# Mutational analysis of a minibinder against ADP-ribose pyrophosphatase

The target was ADP-ribose pyrophosphatase from Phycisphaerales.

Target sequence: MTEESLEIEIIARGILFHEEHVLLCRSLKGGYSYLPGGHVDFGESAQAALRREFLEETGLSVRVLACALIHENVFRQAGRLRHEFNVVFHVEHVGPPNPPGTGPNPVPSLEPKIAFDWVPLASLKSCDVRPSQHAEWLSVTAADVNPRPPVWISTGFDT

Starting binder sequence: EERVRYEVEDADGDPVTAEFIEDDKGHTRLRLTYENPDFRPSPELIQLLIALFYAAMAQVAAERQ

Structure prediction before any mutation:
């Protein structure tokens, strides 16, 4: 009798818009971009994880708003199967606005391996955003901030 | 031991154990353990399990207030 197992990672991500720009995190080593956030620690809610990650990485305090997207993504990375459950929320900055182009590093990174960019929404299709479904979702959702049921996307389950 | 466990069945009636565990980095993992090699969790099952876990955590936190 052989038992098998698989593990699913739980990740909270935040969408922070300002004047037709969205805040993205960029891997300095890999060059690709992704929505800010991180793994949910054991014993904390996804919203609490997202507030914590924004503060730790950017110094920004955020209020977590509605869930916009649930994305389950199964993929291979370095030969290993990965299964991520992404919960994506709208967020808003608590305090004075931090608009694009307000200085040399308008959102400085507090983590040495990443940078943060205010990315124009019109440029998202030309950016290497991972997973790419998040860029596609951002292109559609940016003009409508009204609460809606979250969209659920599942990808990679056929691999 | 930091885990919450649920027992469910696959479509053939075979047991599947779902555990929410703390990994070595302190992150939350949902681990599914099963005997049927053809078992593939549906997205709906995963969502239900995750919703149950976080609802239970919220209830425990409220009771400690």

All structures, and all gains, losses and neutral outcomes described here, were computed rather than measured.

## Trial 1

E22→L, in the binder's second strand, was predicted to bind far worse than the starting design, the first incumbent. E22 had rested against target F42, whereas the mutant could not be placed reliably on the target. Leucine ordinarily suits an aromatic neighbor, so that contact alone did not explain the loss.

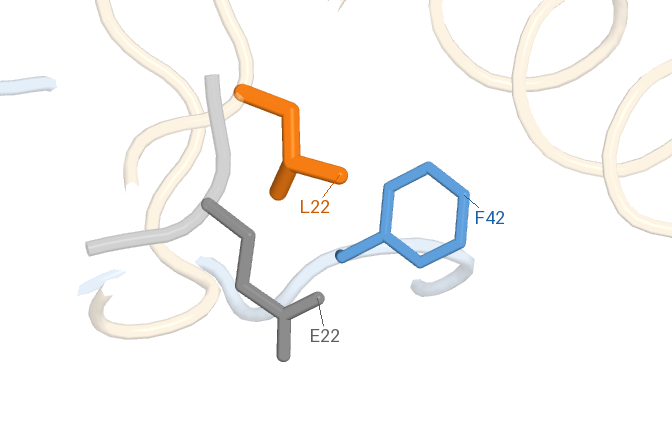
E22→L near target F42, with the old side chain in gray, the new one in orange and the target in blue. The close-ups each come from a single predicted structure, whose polar contacts are dashed; the description keeps to bonds found in a majority of the models.

## Trial 2

With H27→Q + Q47→V, the modelled interaction got weaker. In the binder's third strand, Q27 lay against target H39 as histidine had. In its helix, V47 kept the contact with target W152 and added target F85. The extra nonpolar contact brought no net benefit, and the cost could not be assigned to either mutation.

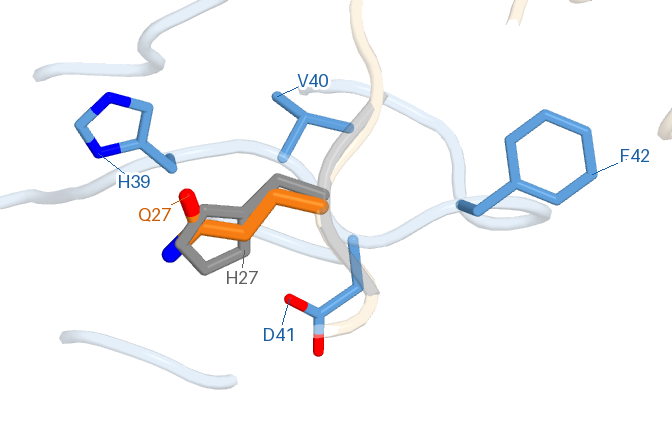
H27→Q with target H39, V40, D41 and F42.

## Trial 3

T28→S was computed to be strongly unfavorable. This third-strand threonine had touched target I10 and F42 and hydrogen-bonded to the backbone of target V40, D41 and F42. Serine kept most of these interactions but lost I10 and the side-chain bond to V40. Threonine's methyl group probably helped fill the space beside this target loop.

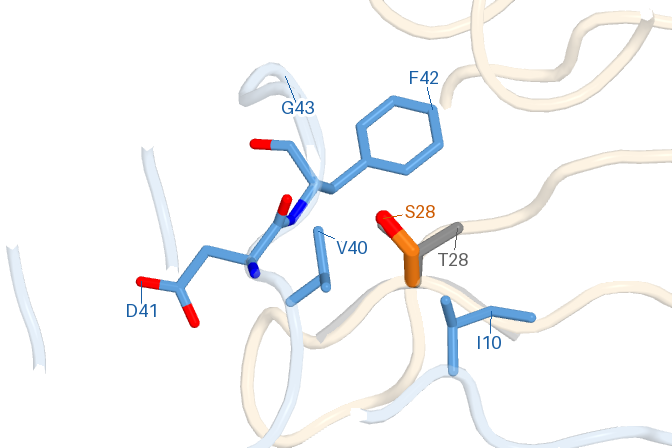
T28→S beside target I10 and the V40 to G43 loop.

## Trial 4

F20→L + R31→F made the modelled interface deteriorate sharply. Binder position 20, in the second strand, only grazed the target before and after. On the third strand, F31 lay against target S5 and E7 but could not reproduce arginine's salt bridge to E7. An aromatic ring may have suited this polar surface poorly, although neither mutation was isolated.

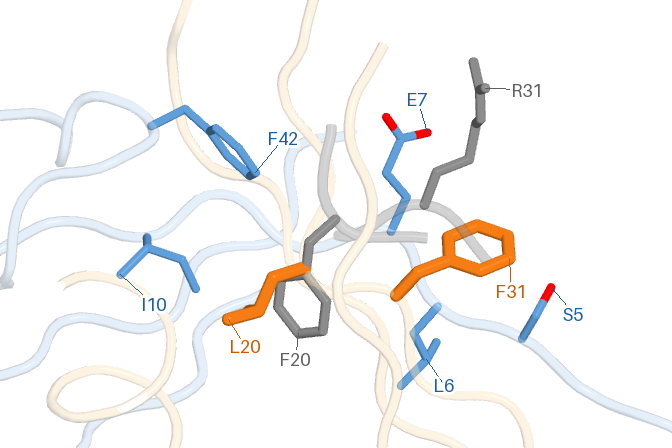
F20→L + R31→F with target S5, L6, E7, I10 and F42.

## Trial 5

H27→R + Y54→M was predicted to bind about as well as the incumbent, which was retained. Binder R27 preserved the contact with target H39, while M54 in the helix gave up tyrosine's contact with target I10 and found no lasting replacement. Neither original ring appeared essential.

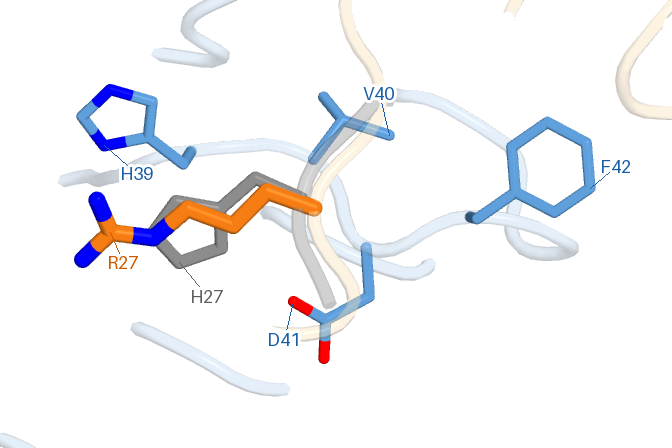
H27→R with target H39, V40, D41 and F42.

## Trial 6

After R29→P, the modelled interaction got much weaker. Binder R29 had formed a salt bridge with target E7 and touched target E9; the mutant had no dependable binding arrangement. Proline lacks an amide hydrogen and restricts the backbone, so it plausibly distorted the third strand, which paired with the target's own strand.

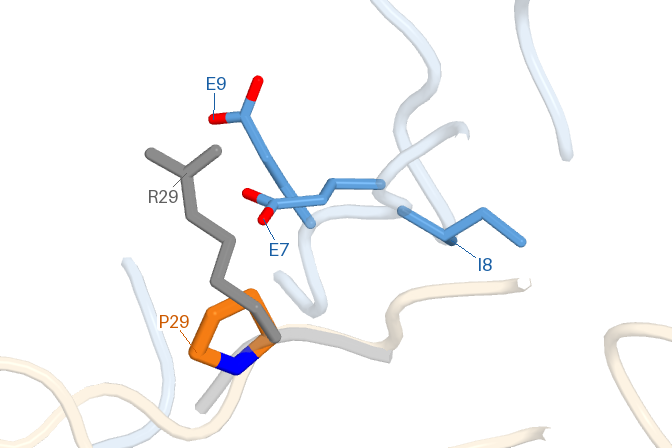
R29→P overlaid on the incumbent's pose, with target E7, I8 and E9.

## Trial 7

L32→Y + P43→V was computed to be highly unfavorable. On the binder's third strand, Y32 kept the backbone hydrogen bond to target L6 and the packing with target I8, but no longer packed against L6. In the helix, V43 met target W152 in place of proline's partners, target S154 and F157. A poorly fitting tyrosine or an altered helix start could have been responsible.

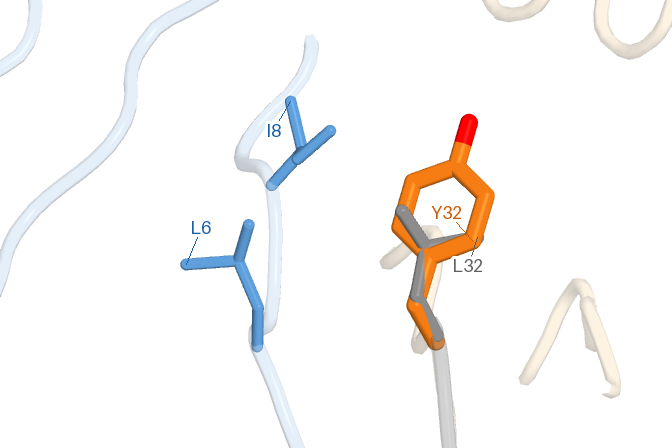
L32→Y beside target L6 and I8.

## Trial 8

I50→L was predicted to bind better and became the incumbent. This helix position moved from target I10 and F85 to target I70. Binder R40, I46 and F53 gained contacts with target F157, W152 and I10, respectively. Meanwhile binder T28 lost target I10, P43 lost target F157, and R29 lost its salt bridge to target E7. Leucine branches farther from the backbone than isoleucine, which may have seated the helix more comfortably on this hydrophobic patch.

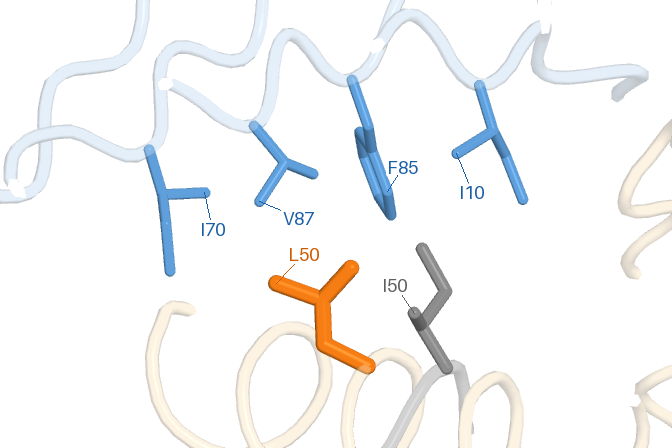
I50→L among target I10, I70, F85 and V87.

## Trial 9

With E22→Q, the modelled interface deteriorated greatly relative to the new incumbent. Glutamine still touched target F42, but binder L32, L50 and F53 lost their respective contacts with target I8, I70 and I10. Because glutamine is close to glutamate in size, the result suggested that the negative charge mattered, perhaps indirectly.

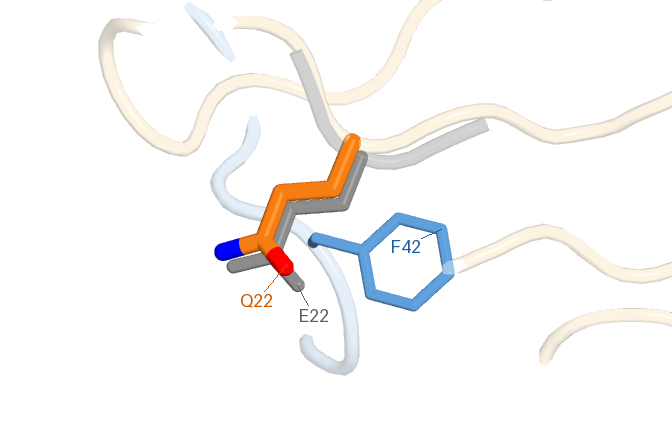
E22→Q next to target F42.

## Trial 10

E22→V was predicted to bind far worse. Where glutamate had leaned on target F42, valine yielded no trustworthy model of the complex. The leucine, glutamine and valine results together pointed to a need for the carboxylate, although no salt bridge to the target accounted for it.

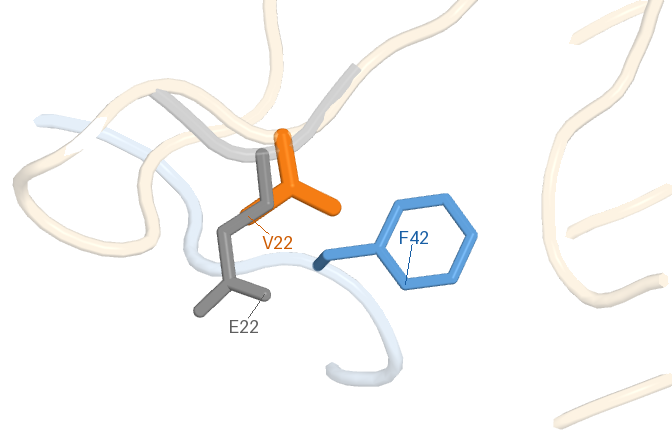
E22→V next to target F42.

## Trial 11

F20→W + R40→F was computed to be unfavorable. Binder W20 maintained the incumbent's contact with target I10, and loop residue F40 reached target H83 as well as F157. However, binder L32, P41 and F53 parted from target I8, L6 and I10, respectively. The new rings may have disturbed packing along the target strand.

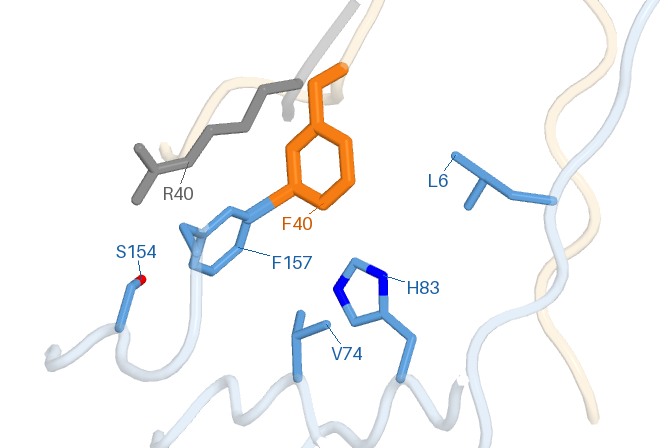
R40→F with target L6, V74, H83, S154 and F157.

## Trial 12

Q47→F weakened the modelled interaction. The phenylalanine stayed against target W152 and also reached target I70, while binder I46 lost W152 and binder L50 shifted from I70 to target I10. The ring seemed to compete with its helix neighbors for the same surface. As in trial 2, a more hydrophobic residue here came with no overall gain.

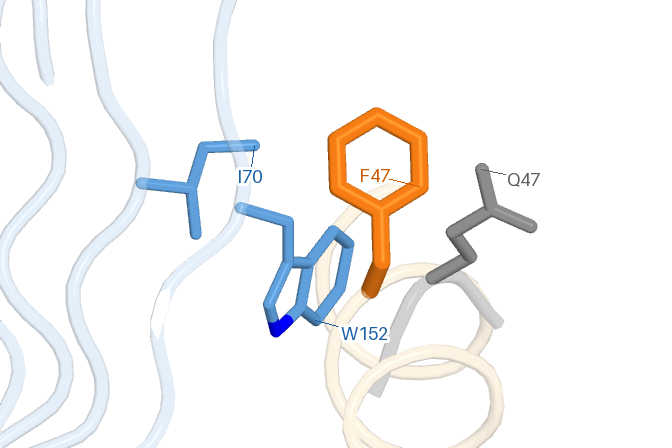
Q47→F beside target I70 and W152.

## Trial 13

R31→H + R40→L was computed to be roughly neutral and was not carried forward. Binder L40 kept the contact with target F157. Binder H31 lost the salt bridge to target E7 and only brushed target S5, L6 and E7. That bridge therefore appeared dispensable, unless the leucine compensated for it.

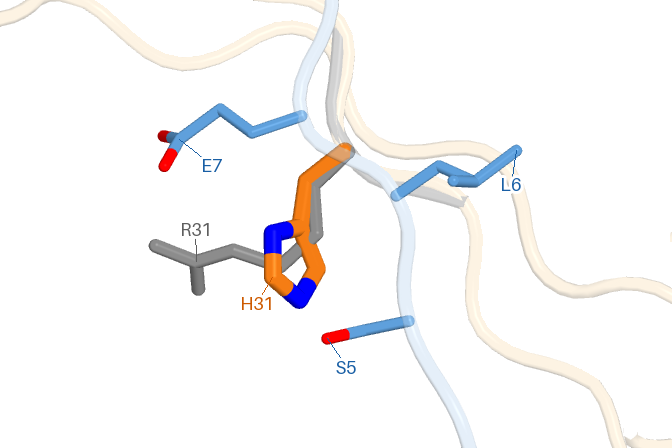
R31→H alongside target S5, L6 and E7.

## Trial 14

The R29→S + Y34→W mutant was predicted to bind much worse. Serine replaced arginine's contact with target E9 by a hydrogen bond to target E7. At the end of the binder's third strand, W34 reproduced tyrosine's backbone bond to target E4 and its packing along target E4, S5 and L6. These modest local changes did not explain so large a loss or reveal which mutation caused it.

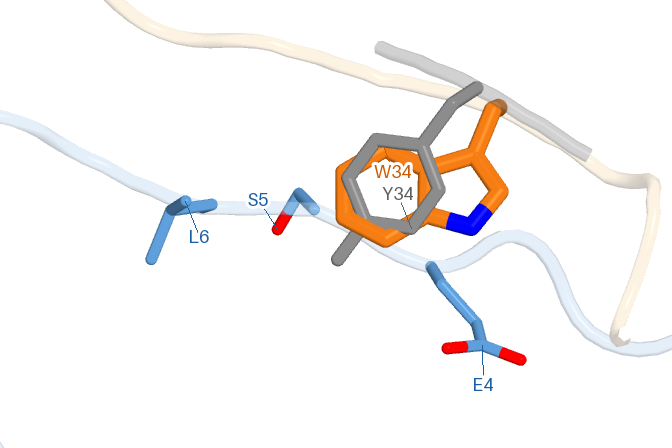
Y34→W alongside target E4, S5 and L6.

## Trial 15

On introducing R31→W, the modelled interface deteriorated severely. Tryptophan covered target S5 and E7 without arginine's salt bridge, although binder R29 regained one to E7. Binder L50, F53 and M57 lost contacts with target I70, V40 and E44, respectively. Since histidine had been tolerated without the bridge, a large hydrophobic ring at this polar site was a likelier cause than the missing charge, consistent with trial 4.

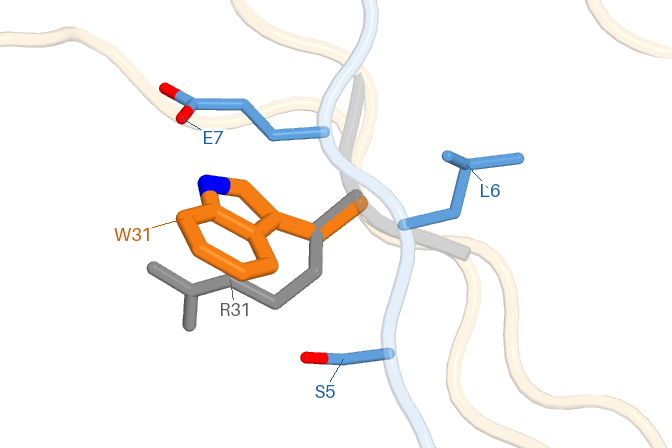
R31→W alongside target S5, L6 and E7.

## Trial 16

With Y54→I + A55→R, the modelled interface improved, and both helix mutations joined I50→L in the incumbent. Binder Y54 had been touching target S45, but I54 made no persistent target contact, nor did position 55 before or after. Elsewhere, binder R29 gained packing with target E7 and binder P41 left target L6. The contacts did not explain the gain; an effect on the helix itself was possible, but neither mutation could be credited alone.

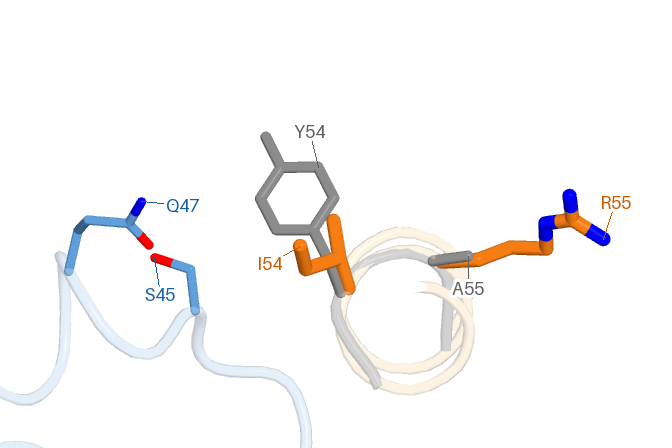
Y54→I + A55→R with target S45 and target Q47.

## Trial 17

F20→L + L32→M was computed to be very unfavorable against the updated incumbent. The smaller L20 scarcely reached target I10, on which phenylalanine had rested. Binder M32 held its backbone bond and packing with target L6 but lost target I8. Both changes thinned the hydrophobic contact with the target strand, so either could have contributed.

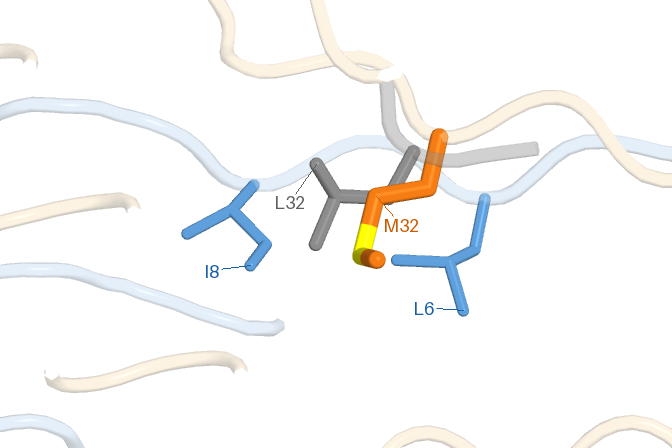
L32→M beside target L6 and I8.

## Trial 18

L32→F made the modelled interaction far weaker. Phenylalanine retained leucine's backbone bond to target L6 and its contacts with target L6 and I8. However, neighboring binder L30 lost target I8 and F85, and binder F20 lost target I10. Taken with the tyrosine and methionine variants, this single mutation suggested that the site required leucine's shape as well as its hydrophobicity.

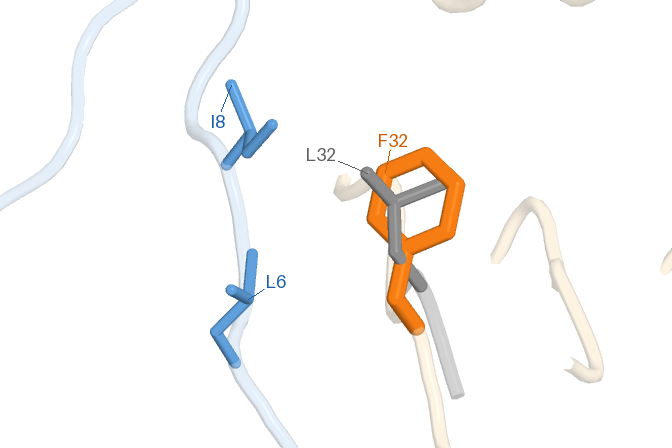
L32→F beside target L6 and I8.

## Trial 19

H27→F + T28→V left the modelled interaction essentially unchanged, and the incumbent stayed. Binder F27 lay against target H39, as histidine had. Binder V28 lost threonine's side-chain hydrogen bonds but kept the backbone bond to target V40 and nestled against target I10, V40 and F42. Set beside the serine result, this implied that a branched shape mattered more than the hydroxyl, though F27 might have offset a cost.

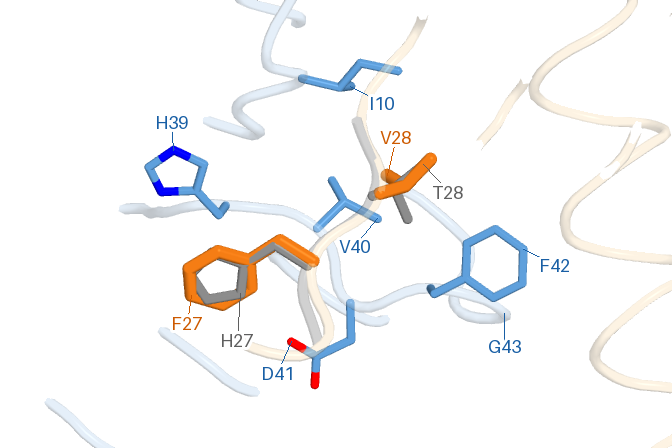
H27→F + T28→V with target I10 and H39 through G43.

## Final design and interface preferences

The best design was the incumbent from trial 16, carrying I50→L + Y54→I + A55→R. It was predicted to bind better than the starting design, and its interface was modelled with confidence.

Final binder sequence: EERVRYEVEDADGDPVTAEFIEDDKGHTRLRLTYENPDFRPSPELIQLLLALFIRAMAQVAAERQ

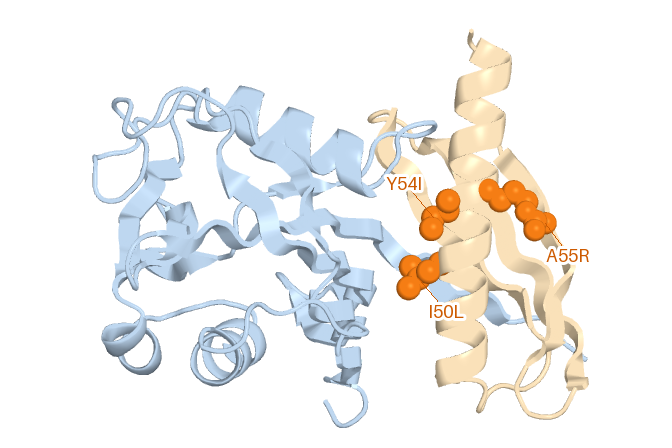
The final complex, with the target in pale blue, the binder in pale orange and side chains that differ from the start as orange spheres.

The predictions favored a binder whose third strand paired with the target backbone: binder L30, L32 and Y34 bonded to target I8, L6 and E4, and binder G26 and T28 to target F42 and V40. The helix supplied a hydrophobic face, with I46 on target F85 and W152, L50 on target I70, F53 on target I10 and V40, and M57 and V60 on the loop around target F42.

Among binder side chains, the predictions favored glutamate at 22, a β-branched residue at 28, and leucine at both 32 and 50. Isoleucine at 54 and arginine at 55 were favorable as a pair, despite lacking steady target contacts. Position 27 appeared permissive, and position 31 accepted arginine or, in a double mutant, histidine. F20, Y34 and P43 were changed only in unfavorable pairs, leaving their individual roles unresolved.

The predictions argued against uncharged replacements at binder position 22, serine at 28, proline at 29, large aromatic rings at 31 or 32, and hydrophobic substitutes for binder Q47. Overall, they favored side chains shaped to fit the existing packing over added hydrophobic bulk.